# Interface mutations in an antibody Fv against a SirA-like protein

The target is a SirA-like protein from Eubacteriales.

Target sequence: MYELDCLGDMCPIPIMKLKQCKQIKEKGGQLKLVTDHSCVVESISDYCRKQKLQIHVVEPMNGIWELYIEN

Starting Fv, numbered sequentially along each chain: VH: EVQLVQSGAEVKKPGSSVKVSCKASGYTFTRYVIHWVRQAPGQGLEWIGEIYPGDGKTNYNQKFKDRATLTVDKSTSTAYMELSSLRSEDTAVYYCARSYYDDDADLFLAIWGQGTLVTVSS VL: DIQMTQSPSSVSASVGDRVTITCKASQGNPNLTAWYQQKPGKSPKLLIYAVGNRVSGVPSRFSDSGSGTDFTLTISSLQPEDFATYFCQQWGKYSLTFGGGTKVEIK

A model of the two together, with the target as the first chain:
């Protein structure tokens, strides 16, 4: 699975990186996004809802989130 | 109408502190990051830091990390920027500005407060 | 993080002139850039973001370009209301960085 490493990225950076990914533009495309900012989790979830992308969020370590996104 | 309304101008002595407020209205305060930016007279824009009101998490420009404190009061939808150990070089207009990731333009600083002049004089 | 060098620091120009402002970034990302206009006594105003995305209501005489680390704002035919200071901005990993500004003055 393609991994988008957004650790340390300020809140606007991960959404901009996600929008550039071809993996979410193709039906059935998948990717994993990793962040340590809770505002990123919220903004990416809102974006996915609007774009009708499936998202599953896990917090494998305190303050680290993995966002599994599928078109 | 989305607005950021800042507290009034302040005159301070060197070595003191200032706390500038930024009251937000017209949107869900906890969902948008608030940035603080300053501009010395005749100079450019300098980012101080950001705070996410949803959880209070902050990031600071390294230049200001030891002197700046960003806070929010969710009950009044108000963000605060406190700068300590003031010097004459801190004389500037201080702005709050909002960003979010819902629209492409909102990824950048499209909404600004009116600015707060802080003058530090001996 | 990102260093931004904006040039020129000022330009004297007449109505109708073509004005070009340049920013150079230590690391470039076109999708993370923006241009702002600021008139005296006013807050900055977002003009263009992510190269090519003009904010609604901004006149078509404003355009930008950029690839790699070089970004340019162009005013194709300067109008009286365009005399202002212009700033580039880019998001970095740990910070938000502005260029030093370009003051566009009446000649």

All structures and effects described here are predictions from a model, and none has been checked by experiment.

## The VH loops and their VL neighbors

Round 1 combines VH R31S/Y100F with VL N31D and is computed to be unfavorable. In the starting design, VH R31 forms salt bridges with target E42 and D46, VH Y100 hydrogen-bonds to target D46, and VL N31 to target Q20. The variant cannot be placed reliably. Removing two partners of the acidic target helix may be costly, but the mutations are not tested separately.

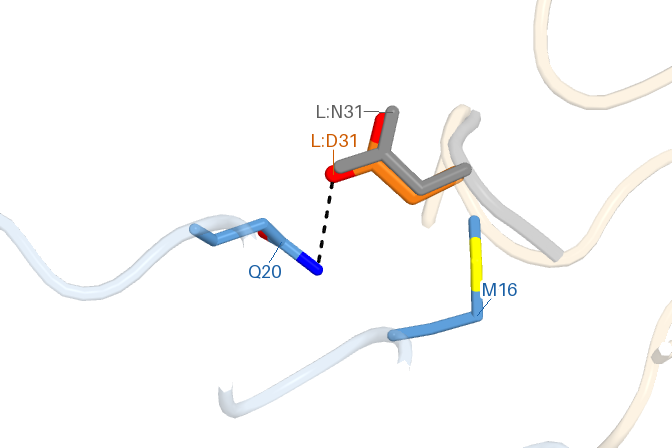
VL N31D near target M16 and Q20, with the old side chain gray, the new one orange and target residues blue. The close-ups each come from a single predicted structure, whose polar contacts are dashed; some don't hold up in repeat predictions, and the text doesn't count them.

In round 2, VH L107G is predicted to bind more weakly than the start. This CDR-H3 leucine rests against target M16. No dependable pose emerges, but glycine has no side chain and presumably gives up that hydrophobic contact.

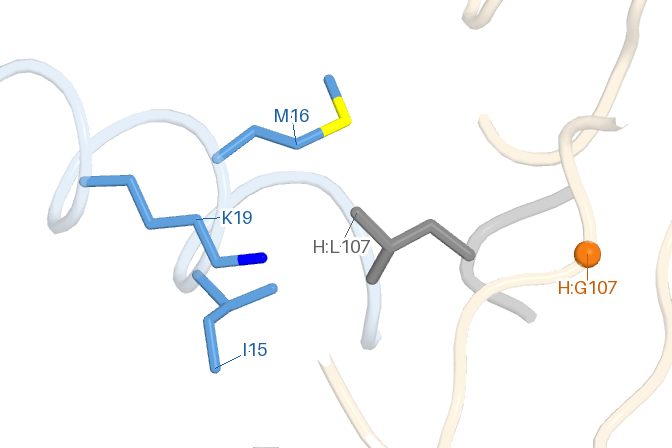
VH L107G beside target I15, M16 and K19.

Round 3, VH Y101I, leaves the prediction essentially unchanged and is not kept. The CDR-H3 tyrosine lies against target I15 and S43, whereas isoleucine finds no consistent partner. The ring therefore seems to contribute little in this background.

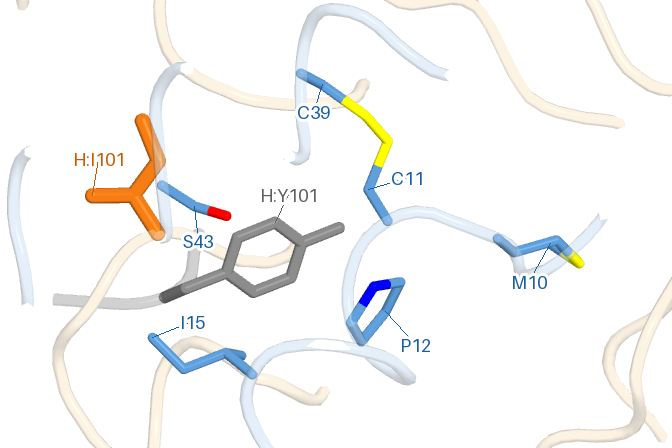
VH Y101I with target C11, P12, I15 and S43.

Round 4 makes VH K57R in CDR-H2, with a negative predicted effect. Lysine donates a hydrogen bond to the backbone of target D36 and leans on H37. Arginine keeps the charge, so its broader tip may be the difficulty, although the variant's placement is uncertain.

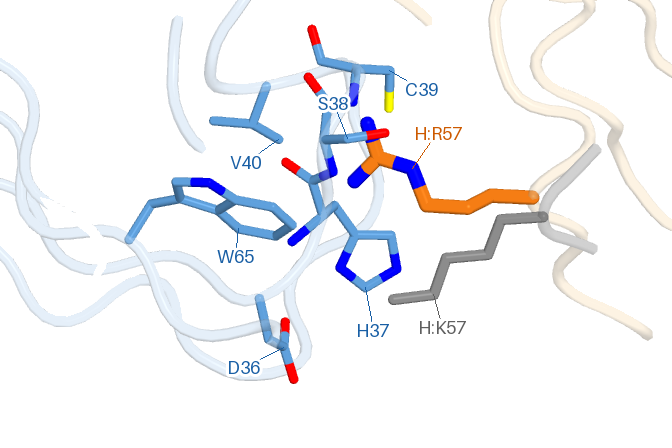
VH K57R overlaid on the earlier pose, near target D36, H37 and S38.

In round 5, VH K57Y/L107Y comes out behind the start in the prediction. Aromatic rings replace the lysine at target D36 and H37 and the leucine at target M16. Without a reliable structure or separate tests, neither can be blamed.

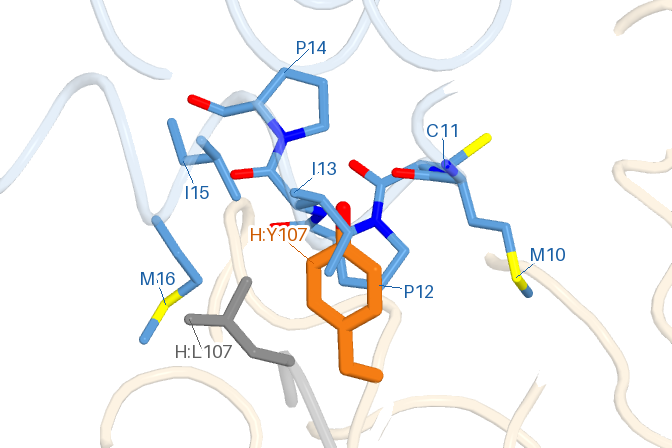
VH L107Y overlaid on the earlier pose, near target P12, I15 and M16.

Round 6 joins VH Y101H to VL N31D/K93Y and is computed to be unfavorable. Beforehand, VH Y101 meets target I15 and S43, VL N31 meets target Q20, and VL K93 in CDR-L3 hydrogen-bonds to the target backbone at L7 and M10. The new contacts are unresolved, leaving the cause open.

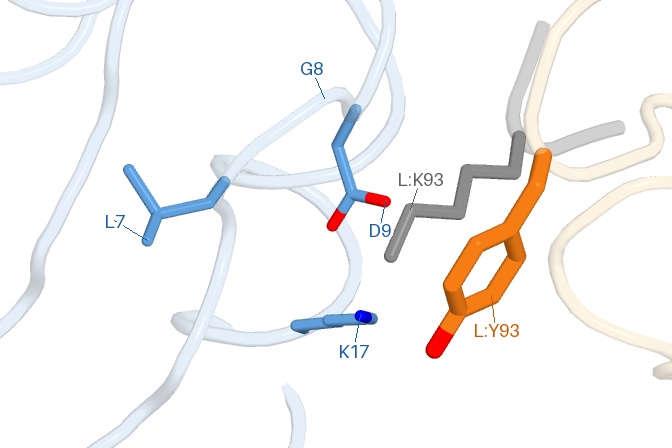
VL K93Y overlaid on the earlier pose, near target L7, G8, D9 and K17.

Round 7 introduces VH N59D/Y100D/L107Y, which is predicted to bind more tightly and becomes the best design so far. VH D59 keeps the hydrogen bond to target H37 and adds packing against M10 and H37. VH Y107 spreads over target P12, I15 and M16, a nonpolar patch suited to a broad ring, where leucine reached only M16. VH D100 has no persistent contact, and the hydrogen bonds from VH Y100 to target D46 and from VH K57 to target D36 disappear. The added packing may outweigh these losses, but this round cannot apportion credit.

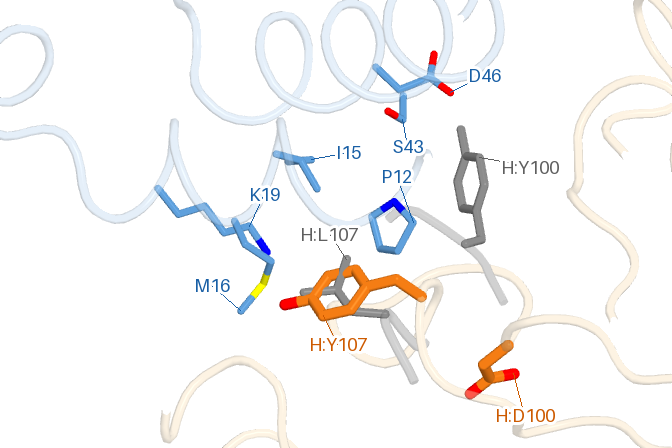
VH L107Y and Y100D with target P12, I15, M16 and D46.

## CDR-L1, CDR-H2 and CDR-H3

Round 8, VH D55E with VL N29R/L32V, falls behind the best design so far in the prediction. VH D55 hydrogen-bonds to target S38, VL N29 grazes target Q20, and VL L32 covers target I13 and M16. A longer acid or a shorter hydrophobic side chain could spoil the fit, but no trustworthy pose is available to check.

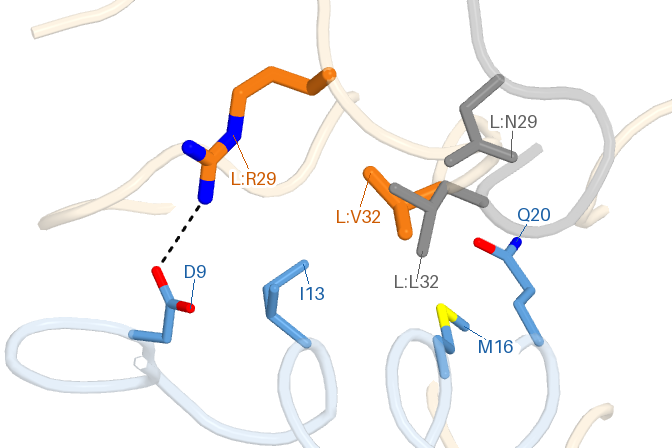
VL L32V and N29R near target D9, I13, M16 and Q20.

Round 9 tests VL L32Y alone; the predicted effect is positive, and the mutation is carried forward. Like leucine, this CDR-L1 tyrosine sits against target I13 and M16. Since the partners are the same, they do not explain the gain, though the larger ring may cover them more fully.

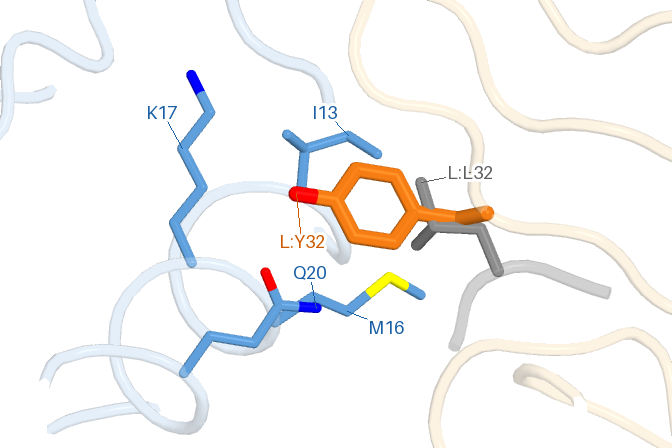
VL L32Y beside target I13, M16, K17 and Q20.

In round 10, VH D59N/A110S is computed to be strongly unfavorable. Back as asparagine, VH residue 59 loses its hydrogen bond to target H37 and only brushes M10 and H37, while VH K57 regains its bond to the target D36 backbone. VH residue 110 has no stable target contact in either form, so the reversion is the likelier cause. A carboxylate may be the better acceptor for the histidine.

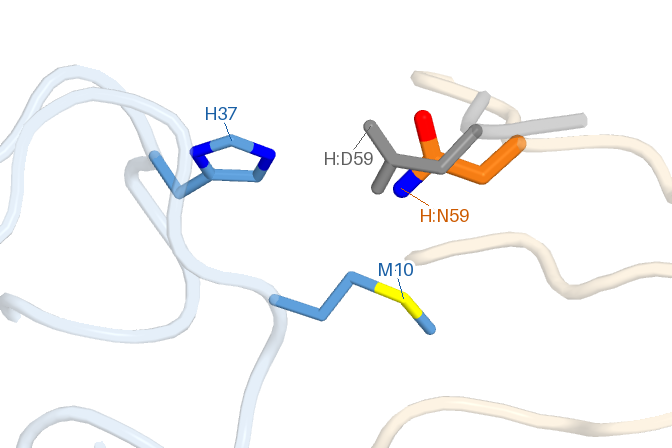
VH D59N with target M10 and H37.

Round 11 makes the single reversion VH D100Y, which is predicted to bind much more weakly. Aspartate is thus preferred in this background, even though it has no lasting contact with the target. The tyrosine variant cannot be positioned with confidence. An effect on the shape of CDR-H3 is possible, but the contacts offer no explanation.

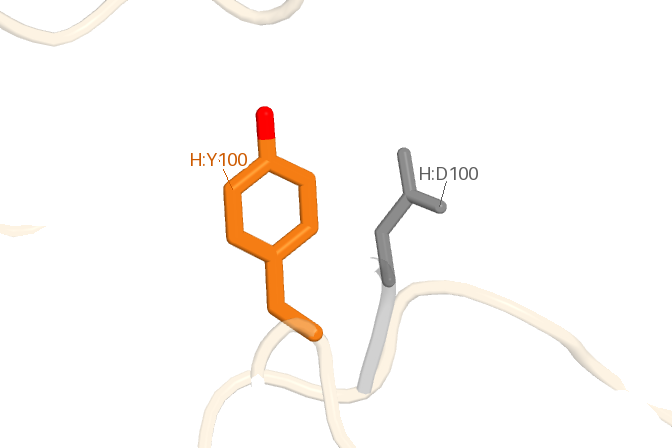
VH D100Y overlaid on the earlier pose, with no target residue close enough to draw.

## CDR-H3 and the VL loops

Round 12 pairs VH A110S with VL V55A and comes out ahead in the prediction, so both are kept. Neither position, in CDR-H3 and CDR-L2 respectively, engages the target consistently before or after, so the benefit may be indirect. The presence of VH A110S here adds to the suspicion that VH D59N caused the loss in round 10.

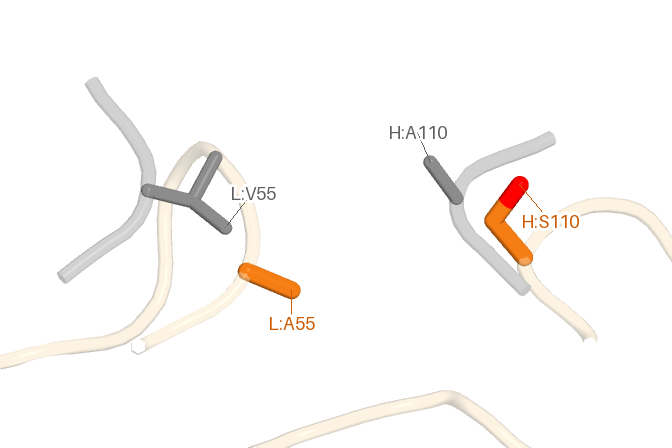
VH A110S and VL V55A, with no target residue close enough to draw.

In round 13, VL L96F has a large negative predicted effect. The CDR-L3 leucine makes only glancing contact with target M10, and phenylalanine loses even that. Elsewhere, VH Y52 leaves target S38 and VH D102 gains a salt bridge to target K50, suggesting that the bulkier residue shifts how the Fv sits.

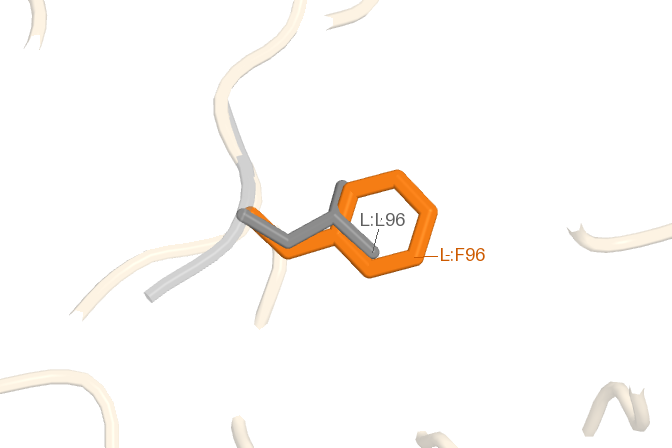
VL L96F, with the previous binder overlaid on the new pose.

Round 14, VH S99Y/Y107E with VL Y32L, is predicted to bind far more weakly. VH residue 99 trades a hydrogen bond to the backbone of target C11 for packing. VH E107 retains target P12 but loses I15, M16 and the tyrosine's hydrogen bond to K19, as might be expected of a charge on a nonpolar patch. VL L32 undoes round 9 and lacks the contact that tyrosine now makes with target K17. All three may contribute.

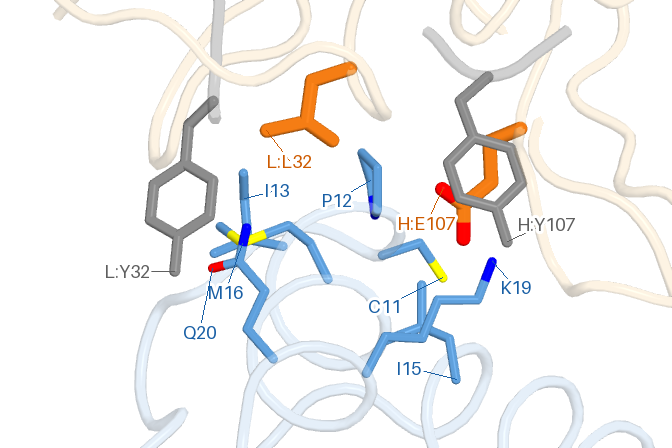
VH Y107E and VL Y32L with target P12, I13, I15, M16 and K19.

In round 15, VH F108V with VL Y94L comes out far behind in the prediction. VH F108 covers target P12 and M16, contacts that valine does not maintain. VL Y94 hydrogen-bonds to target D36 and the G8 backbone and lies against H37, whereas leucine merely skims target M10. Two aromatic contacts go together, so their individual costs are unknown.

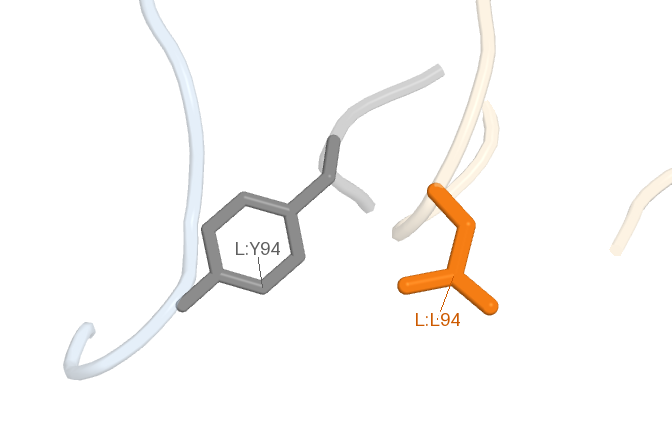
VL Y94L, with the previous binder overlaid on the new pose.

Round 16 combines VH D55G with VL A50D/L96Y and is computed to be highly unfavorable. Glycine removes the side chain that bonds to target S38, while VL A50 and L96 previously sat at the fringes of target M16 and M10, respectively. The new arrangement is uncertain, but a ring at VL position 96 may fit poorly, as round 13 suggests.

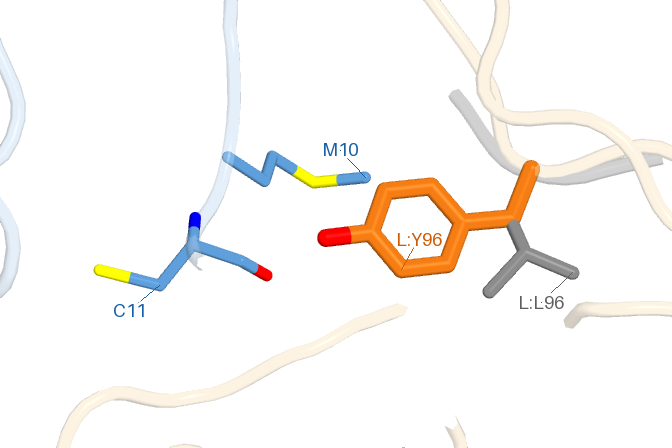
VL L96Y overlaid on the earlier pose, near target M10 and C11.

Round 17 tests VH D103Y, and the predicted effect is strongly negative. This CDR-H3 aspartate forms a salt bridge with target K19 and rests against Y47; tyrosine holds neither. VL Y32 also loses target K17, and VL K93 its packing against target D9. The charge pair plausibly helps to seat the wider interface.

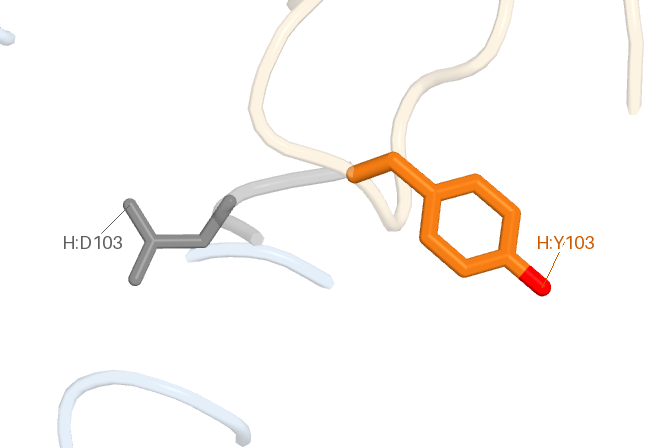
VH D103Y, with the previous binder overlaid on the new pose.

## The interface as a whole

The best design overall is that of round 12, carrying VH N59D/Y100D/L107Y/A110S and VL L32Y/V55A. It is predicted to bind far more tightly than the start, and its interface is modelled with confidence.

Final Fv: VH: EVQLVQSGAEVKKPGSSVKVSCKASGYTFTRYVIHWVRQAPGQGLEWIGEIYPGDGKTDYNQKFKDRATLTVDKSTSTAYMELSSLRSEDTAVYYCARSDYDDDADYFLSIWGQGTLVTVSS VL: DIQMTQSPSSVSASVGDRVTITCKASQGNPNYTAWYQQKPGKSPKLLIYAVGNRASGVPSRFSDSGSGTDFTLTISSLQPEDFATYFCQQWGKYSLTFGGGTKVEIK

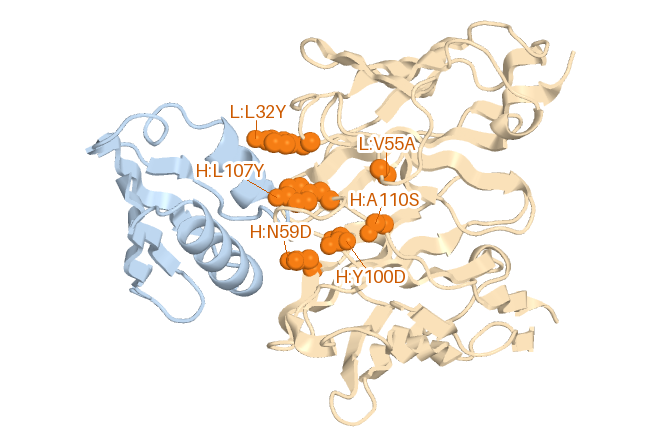
The final complex, with the target pale blue, the binder pale orange and side chains that differ from the start as orange spheres.

The predictions favor aromatic cover over the largely hydrophobic target stretch from M10 to M16, supplied by VH Y107 and F108 and by VL Y32 and W91. Around it they favor matched polar groups: VH D103 at target K19, VH D59 at target H37, VH D55 at target S38, VH R31 at target E42 and D46, and VL Y94 at target G8 and D36. They also prefer aspartate to tyrosine at VH position 100, despite its lack of a steady partner. Single mutations support VL Y32, VH D100 and VH D103; the other assignments rest on combined mutations or modelled contacts alone.

The predictions argue against stripping or charging the side chain at VH position 107, shrinking the rings at VH 108 and VL 94 together, replacing the acid at VH 103 with tyrosine, or placing an aromatic residue at VL 96.